Designing a minibinder against a DUF4156 domain-containing protein

A tryptophan, flanked on its strand by a leucine and a serine, is the landmark of this site on a DUF4156 domain-containing protein from Gammaproteobacteria. Other strands add a mixture of nonpolar, aromatic and positively charged side chains.

Target sequence: MKFLLVLILILLTGCASRTPDPSPNAIFGKPPHLWSGQKMLTQSPEACARKGVEVLKSLSFIGVVKNGNYVYGTLLANRAAVKCIPNGSDTFVYAAVAGPDVKQVERLRNEIVWRL

Starting minibinder, 72 residues: DITFEEIEKIMEEYFDKYGIDKPTRKSMYDTINYIKKLADKKKNKEDKKYYERIAYSTFKDLLYLPFPELFQ

In silico complex, binder last:
Amino acid sequence: MKFLLVLILILLTGCASRTPDPSPNAIFGKPPHLWSGQKMLTQSPEACARKGVEVLKSLSFIGVVKNGNYVYGTLLANRAAVKCIPNGSDTFVYAAVAGPDVKQVERLRNEIVWRL
Amino acid sequence: DITFEEIEKIMEEYFDKYGIDKPTRKSMYDTINYIKKLADKKKNKEDKKYYERIAYSTFKDLLYLPFPELFQ
């Protein structure tokens, strides 16, 4: 609890000095919609992350970055992330989309999970 | 170390504090509960702790996705 409150205070005090955020969701009057989904894959976590890059690009996401097993990108006002987690000989992958339009967020989440 | 019960409590407090809509709550619960089901199949304490760490990391990722400045 205290760490969450401290993070909120740090965020508020940092607003005047932060650089412009490339995400259109940087101004939050209310929380954007966030939908997640998950899948179990037989690929390695590394192969899963490379697939995540290809999936986001296939859906026209831009600024796609792979940082180890974590992949993220932006499509208009939507942000997406894919994370590939070791699970023995399998890989647990989750995907999440955040954005202002719930129908778009749901559609993008479904498309990402389907293509993984 | 954090337990699934503690993660669920933190999730509820976050949802209530920020007025998170029901579809978002359901989606985040579904993801965390999937990890919990994987953990429930494990008999070893260390394996269960691994999934508790994964669930907490996943919750934090889902919490901060709309706030990218927290990941810098």

Every structure here is computed, and every binding outcome is inferred from those models without any measurement.

At the start, the binder's helix 2 lies along target residues Leu34 to Met40, while helix 3 reaches target residues including Arg79, Lys83 and Tyr94. Each trial makes one or more swaps in the parent, meaning the best design so far, and is compared with it. Swaps always name binder residues.

1. What is the predicted binding outcome of Lys9 to Glu? Result: Essentially unchanged, so the parent stays. Neither side chain at this helix 1 position keeps a contact with the target, which probably explains why reversing the charge matters so little.

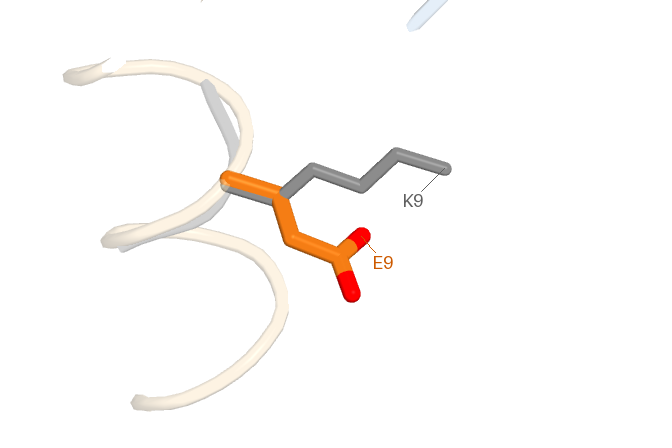
Lys9 to Glu, with the old binder laid onto the new pose, the old side chain gray and the new orange; target residues, blue in close-ups, are too distant to appear. Here and below, any dashes link polar atoms that lie close in one sampled model; the text counts only contacts that most of the models share.

2. Does the variant with Leu38 to Ile and Leu65 to Met show higher predicted affinity than the parent? Result: No, comparable, and neither swap is kept. On helix 2, position 38 trades target Met40 for Phe92. On helix 3, Met65 still rests against target Leu34 and Ala96 to Ala98, gaining Ala81 but losing Arg79, which now hydrogen-bonds to the binder's Pro66 backbone. These exchanges may roughly balance.

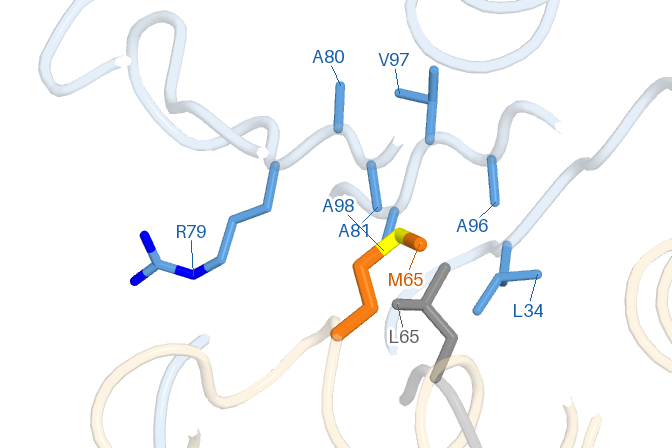
Leu65 to Met among target Leu34, Arg79 to Ala81 and Ala96 to Ala98.

3. Is Leu62 to Val expected to enhance or reduce affinity? Result: Expected to reduce it, so leucine stays. From helix 3, Leu62 touches target Leu34, Ser36 and Tyr94. Valine loses Ser36 and the binder shifts, suggesting that the shorter side chain fills this space less well.

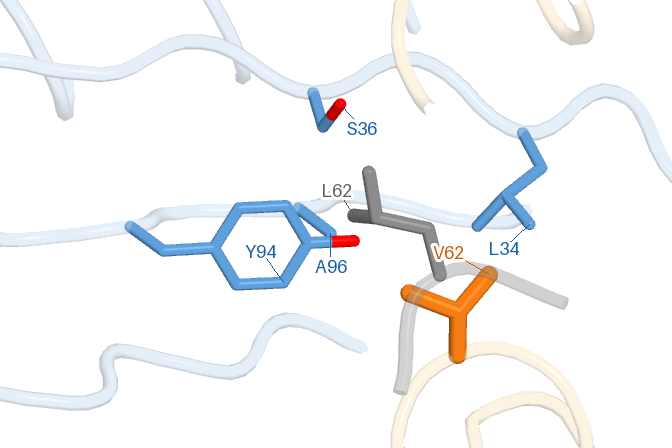
Leu62 to Val beside target Leu34, Ser36, Tyr94 and Ala96.

4. Is the Ser27 to Trp version predicted to be a better binder than the parent? Result: No, a poorer one, and it is dropped. Ser27, on helix 2, lies against target Trp35 and hydrogen-bonds with the backbone and side chain of target Ser36. With tryptophan, the binder cannot be placed reliably. Losing the hydroxyl and crowding a close approach are both plausible causes.

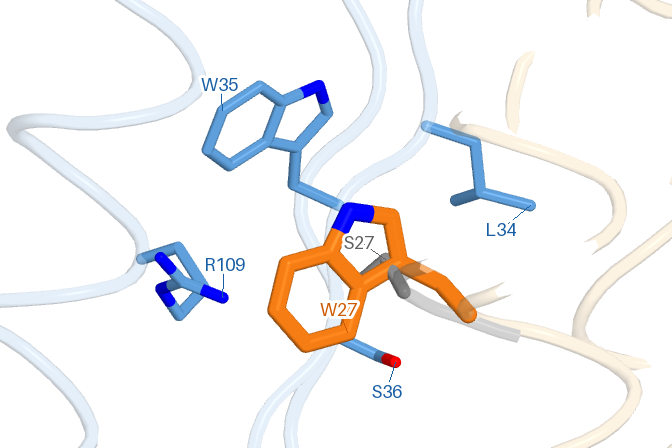
Ser27 to Trp with target Leu34, Trp35, Ser36 and Arg109.

5. Does Asp61 to Phe help or hurt predicted binding? Result: It hurts, and the parent stands. Asp61, on helix 3, forms a salt bridge with target Lys83 and both touches and hydrogen-bonds to target Tyr94. Phenylalanine can supply neither polar interaction, which may be why the variant has no dependable binding arrangement.

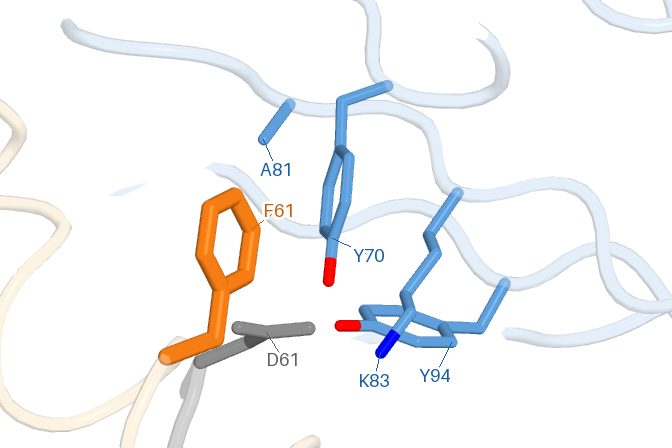
Asp61 to Phe near target Tyr70, Ala81, Lys83 and Tyr94.

6. How does modelled binding respond to Thr24 to Ser? Result: It improves, and this variant becomes the parent. Both residues, on helix 2, touch target Leu34 and hydrogen-bond to its backbone. Elsewhere, binder Leu65 gains target Ala80, while binder Leu62 loses target Leu34. Threonine's methyl group appears dispensable, but the contacts do not clearly explain the gain.

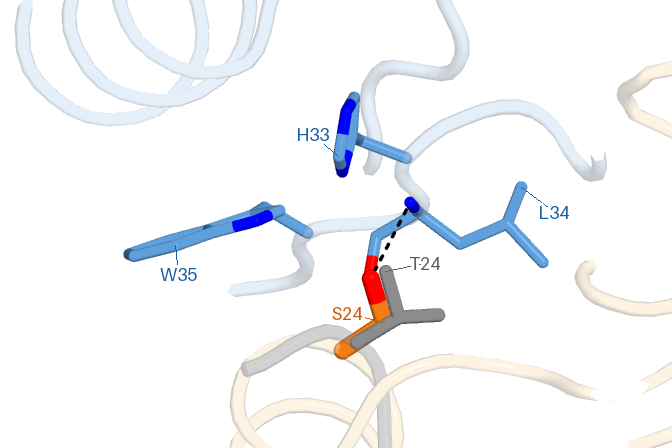
Thr24 to Ser alongside target His33, Leu34 and Trp35.

7. Does Tyr34 to Leu enhance computed affinity over the parent? Result: No, it diminishes it, so tyrosine stays. This helix 2 ring spans target Gln38, Met40 and Phe92, whereas leucine misses Met40. Among other changes, binder Leu38 also loses Met40, and binder Tyr50 loses its hydrogen bond to the target's Pro86 backbone. Tyrosine may support the surrounding interface.

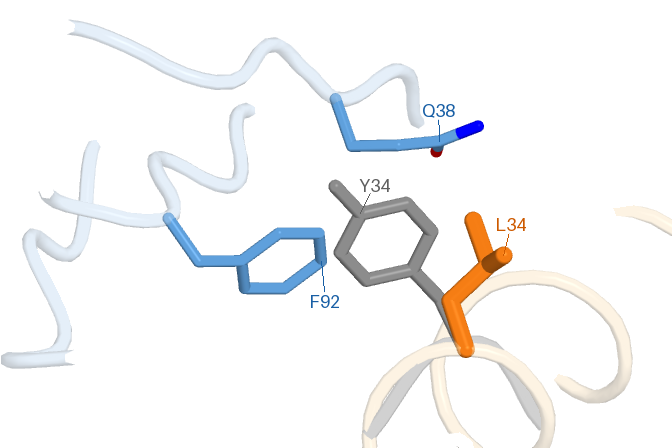
Tyr34 to Leu near target Gln38 and Phe92, with the old binder laid onto the new pose.

8. Is Pro66 to Met expected to raise or lower affinity? Result: Expected to raise it greatly, and the swap is carried forward. At the end of helix 3, proline only grazes target Ile27, Pro32 and Ala98. Methionine settles against target Pro32 and Leu34, and the binder backbone at positions 65 and 66 hydrogen-bonds to target Arg79. Binder Leu62 also gains target Leu34 and Tyr94. A longer, flexible nonpolar side chain probably fills space that proline leaves open.

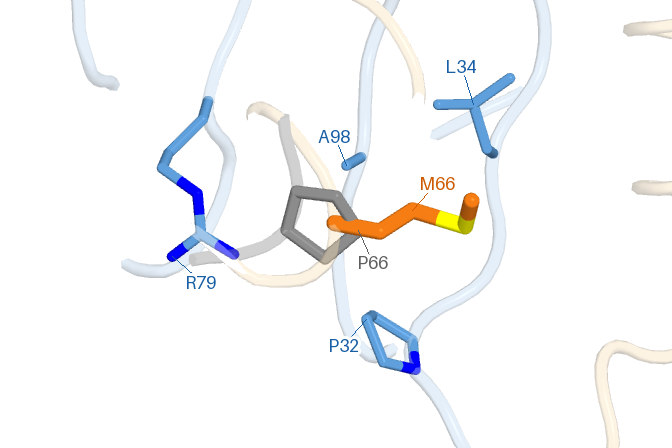
Pro66 to Met among target Pro32, Leu34, Arg79 and Ala98.

9. Is the Asp30 to Glu version a better binder in the predictions? Result: No, it is on par with the parent, which stays. Either acid on helix 2 merely brushes target Gln38, so the extra length seems to offer little. Binder Ser27 loses its packing against target Trp35 without evident cost.

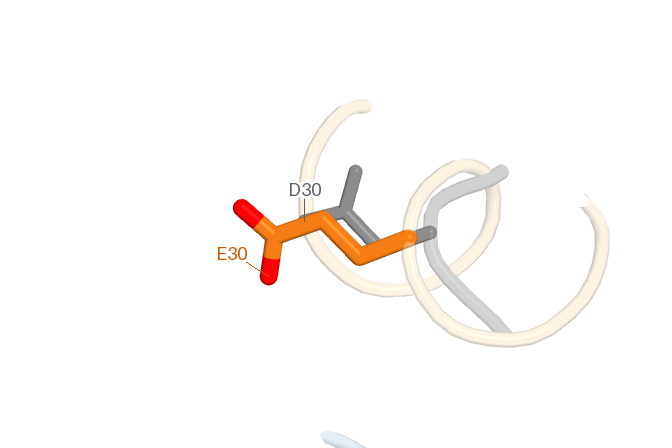
Asp30 to Glu, with no target residue near enough to draw.

10. Do Ser27 to Tyr and Ile54 to Val together help or hurt? Result: They hurt predicted binding badly, and both are discarded. In the parent, Ser27 hydrogen-bonds to target Ser36, and Ile54 on helix 3 meets target Ile85. The variant's placement is uncertain. A bulky ring at position 27 echoes trial 4, although the shortened side chain at 54 may contribute.

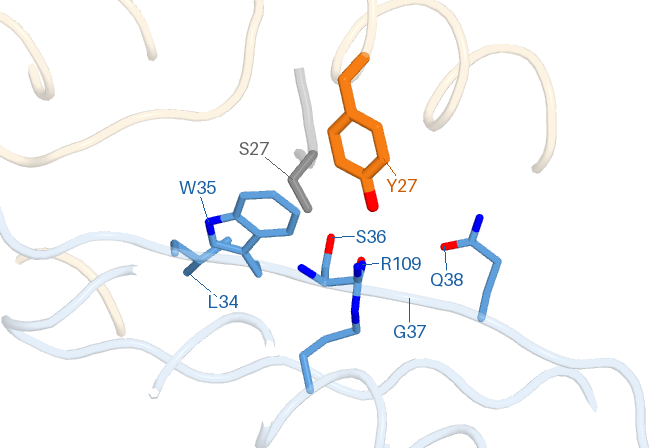
Ser27 to Tyr, laid onto the earlier design's pose, beside target Leu34 to Gln38 and Arg109.

11. What is the computed binding outcome of Thr31 to Leu with Lys60 to Met? Result: Improved binding, and both swaps enter the parent. On helix 2, Thr31 hydrogen-bonds to target Ser36 and Gln38 and touches Tyr94. Leucine gives up those bonds and nestles against target Gln38, Phe92 and Tyr94. On helix 3, Met60 reaches target Ile10, where lysine has no lasting contact. Both add nonpolar packing, so neither can take sole credit.

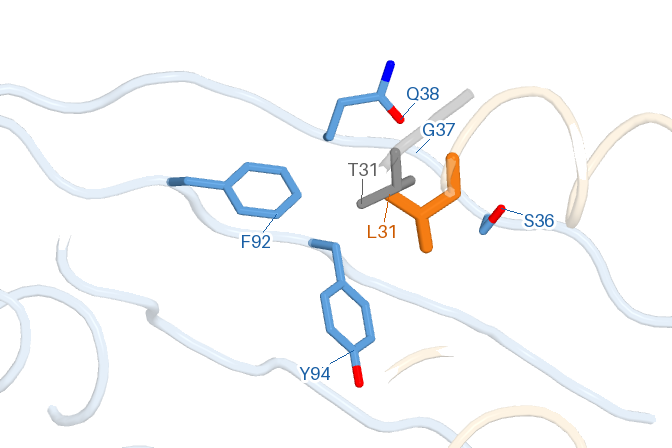
Thr31 to Leu with target Ser36 to Gln38, Phe92 and Tyr94.

12. Does the Glu6 to Gln variant show enhanced predicted affinity? Result: No, comparable, and it is not kept. This helix 1 position has no persistent target partner before or after, so its charge seems unimportant to the interface.

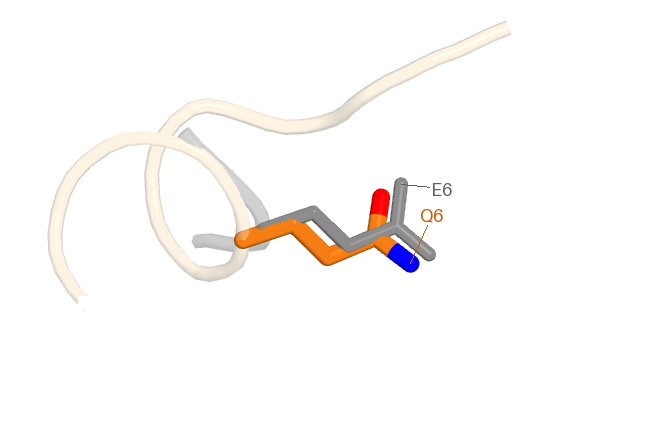
Glu6 to Gln, with no target residue close enough to show.

13. Are Glu13 to Tyr and Leu38 to Ile together expected to enhance or reduce affinity? Result: Expected to reduce it sharply, so the parent remains. Glu13, on helix 1, makes no regular target contact, while Leu38 lies against target Met40 and Phe92. The variant yields no trustworthy pose. Disturbed packing at 38 is plausible, although isoleucine is tolerated in the different background of trial 2.

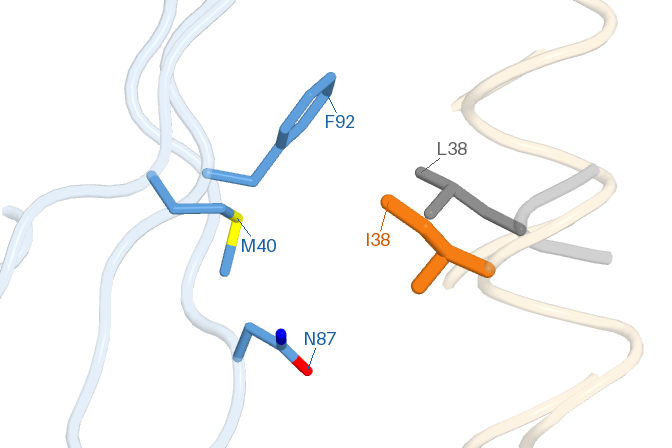
Leu38 to Ile near target Met40, Asn87 and Phe92.

14. Is the version with Tyr34 to Phe and Ala39 to Ser modelled as a better binder? Result: No, a far poorer one, and neither swap survives. Phenylalanine retains target Gln38, Met40 and Phe92, and position 39, also on helix 2, has no stable target contact either way. Yet the pose moves: binder Leu38 and Phe67 lose target Met40 and Pro32 respectively, despite new packing elsewhere. The missing tyrosine hydroxyl or serine's weaker preference for helices could be responsible.

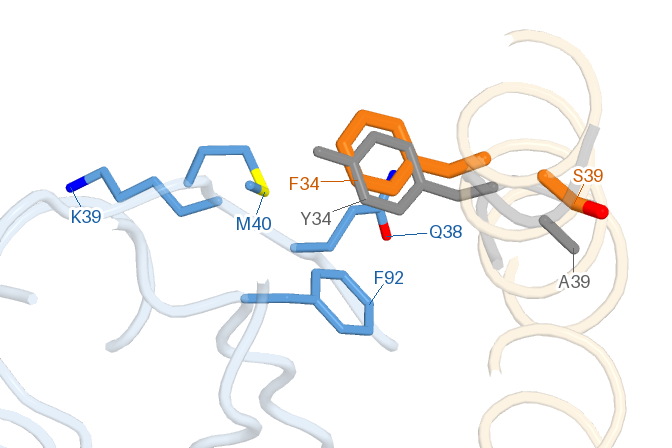
Tyr34 to Phe and Ala39 to Ser with target Gln38, Lys39, Met40 and Phe92.

15. Does Glu13 to Tyr alone help or hurt predicted binding? Result: Neither, and the parent is retained. Tyrosine, like glutamate, finds no steady partner, although binder Phe67 picks up target Ile27. The loss in trial 13 therefore probably comes from Leu38 to Ile or from the combination.

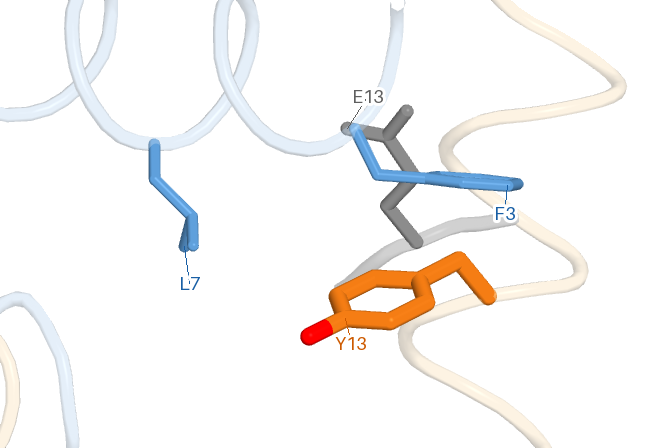
Glu13 to Tyr with target Phe3 and Leu7.

16. What happens to modelled binding with Leu70 to Phe? Result: It is about the same, so leucine stays. This loop residue skims target Pro20, and phenylalanine skims Pro22 as well. Aromatic rings can stack on prolines, but these contacts appear too glancing to matter.

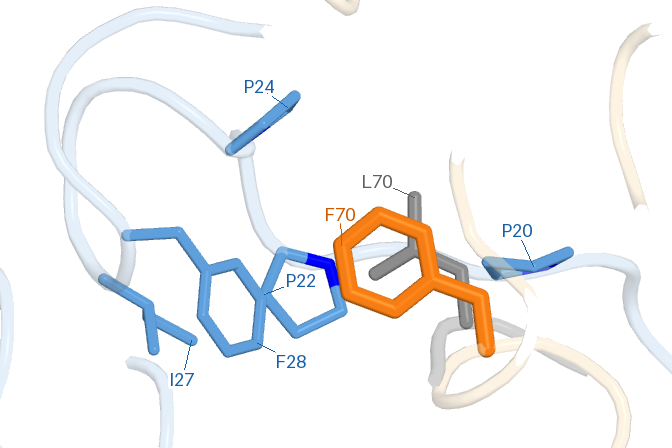
Leu70 to Phe near target Pro20, Pro22, Pro24, Ile27 and Phe28.

17. Does Asp61 to Leu give higher computed affinity than the parent? Result: No, much lower, and aspartate stays. Here Asp61 touches target Tyr70 while keeping its salt bridge to target Lys83 and hydrogen bond to Tyr94. Leucine, like phenylalanine earlier, leaves the pose unresolved. Since leucine is nearer aspartate in size, lost polar chemistry is a likelier cause than bulk.

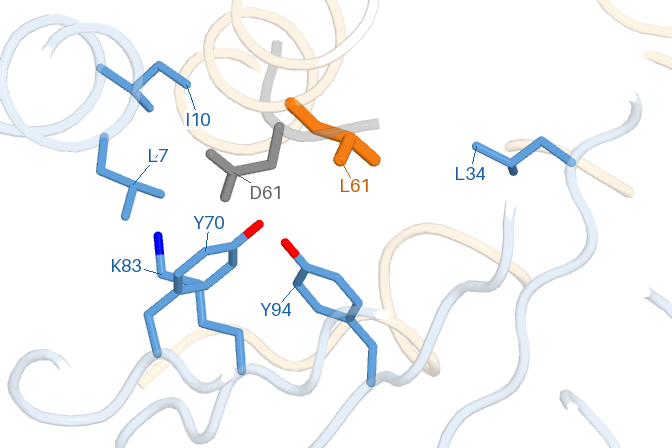
Asp61 to Leu, laid onto the earlier design's pose, with target residues including Tyr70, Lys83 and Tyr94.

18. Is Tyr18 to Phe expected to strengthen or weaken binding? Result: Expected to do neither, and it is not adopted. On helix 1, tyrosine lightly brushes target Pro20, Pro22 and Pro31. Phenylalanine's backbone hydrogen-bonds to target Asn25, with no apparent net benefit.

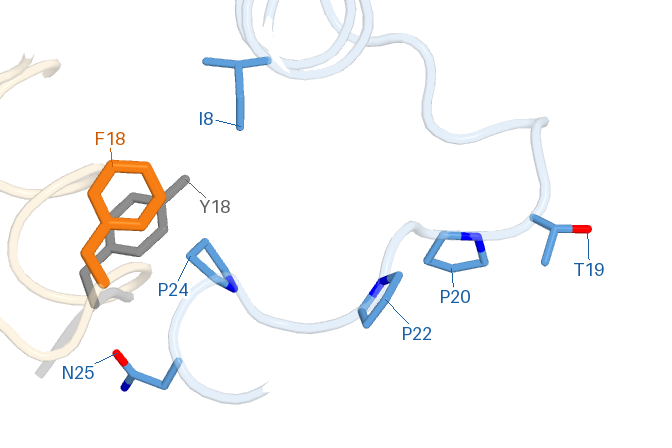
Tyr18 to Phe with target residues including Pro20, Pro22 and Asn25.

19. Is the version with Tyr34 to Leu and Met66 to Phe predicted to bind better than the parent? Result: No, far more poorly, and it is set aside. Phe66 keeps target Pro32 and Leu34 and adds a hydrogen bond from its backbone to Arg79, but leucine at binder position 34 again misses target Met40. The binder shifts, and its Ser27 loses hydrogen bonds to target Ser36 while gaining one to target Leu34. Trial 7 makes the tyrosine swap a suspect, and the effect of Phe66 alone is unknown.

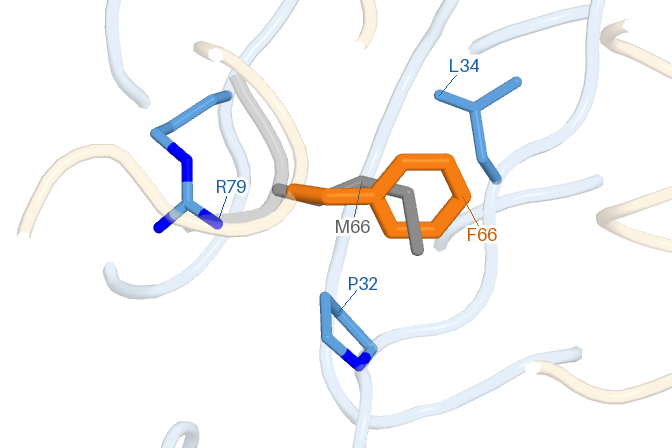
Met66 to Phe beside target Pro32, Leu34 and Arg79, with the old binder laid onto the new pose.

The best design overall comes from trial 11 and carries Thr24 to Ser, Thr31 to Leu, Lys60 to Met and Pro66 to Met. It is predicted to bind far better than the starting design, with a confidently modelled interface.

Final sequence: DITFEEIEKIMEEYFDKYGIDKPSRKSMYDLINYIKKLADKKKNKEDKKYYERIAYSTFMDLLYLMFPELFQ

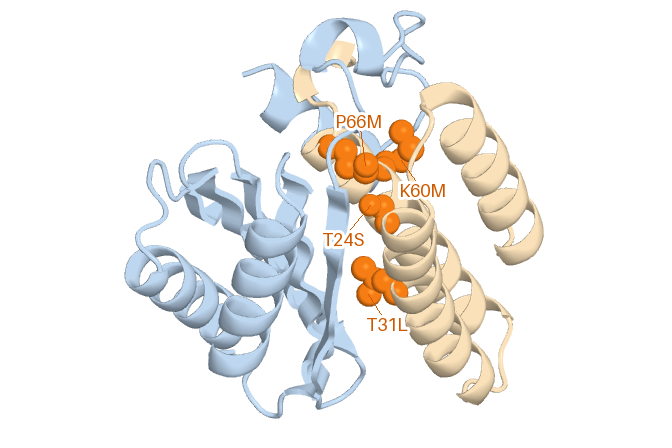
The whole final complex, with the target pale blue, the binder pale orange and side chains that differ from the start as orange spheres.

Against this target, the predictions favor polar anchors surrounded by nonpolar packing on helices 2 and 3. Small hydroxyl side chains at binder positions 24 and 27 suit the target strand from Leu34 to Ser36, and aspartate at 61 suits target Lys83 and Tyr94. Binder Tyr34 and Leu38 cover target Met40 and Phe92, while binder Leu62 and Leu65 rest on the strands. Methionine at 66, against target Pro32 and Leu34, gives the largest predicted gain, and binder Leu31 and Met60 are favored as a pair.

The predictions argue against large rings at binder position 27, nonpolar residues at 61, valine at 62 and leucine at 34. They also suggest caution with Phe34, Ser39, Ile38, Val54 and Phe66 in the binder, each tested only alongside another swap. The single swaps tried on helix 1 and at peripheral positions 30 and 70 offer little.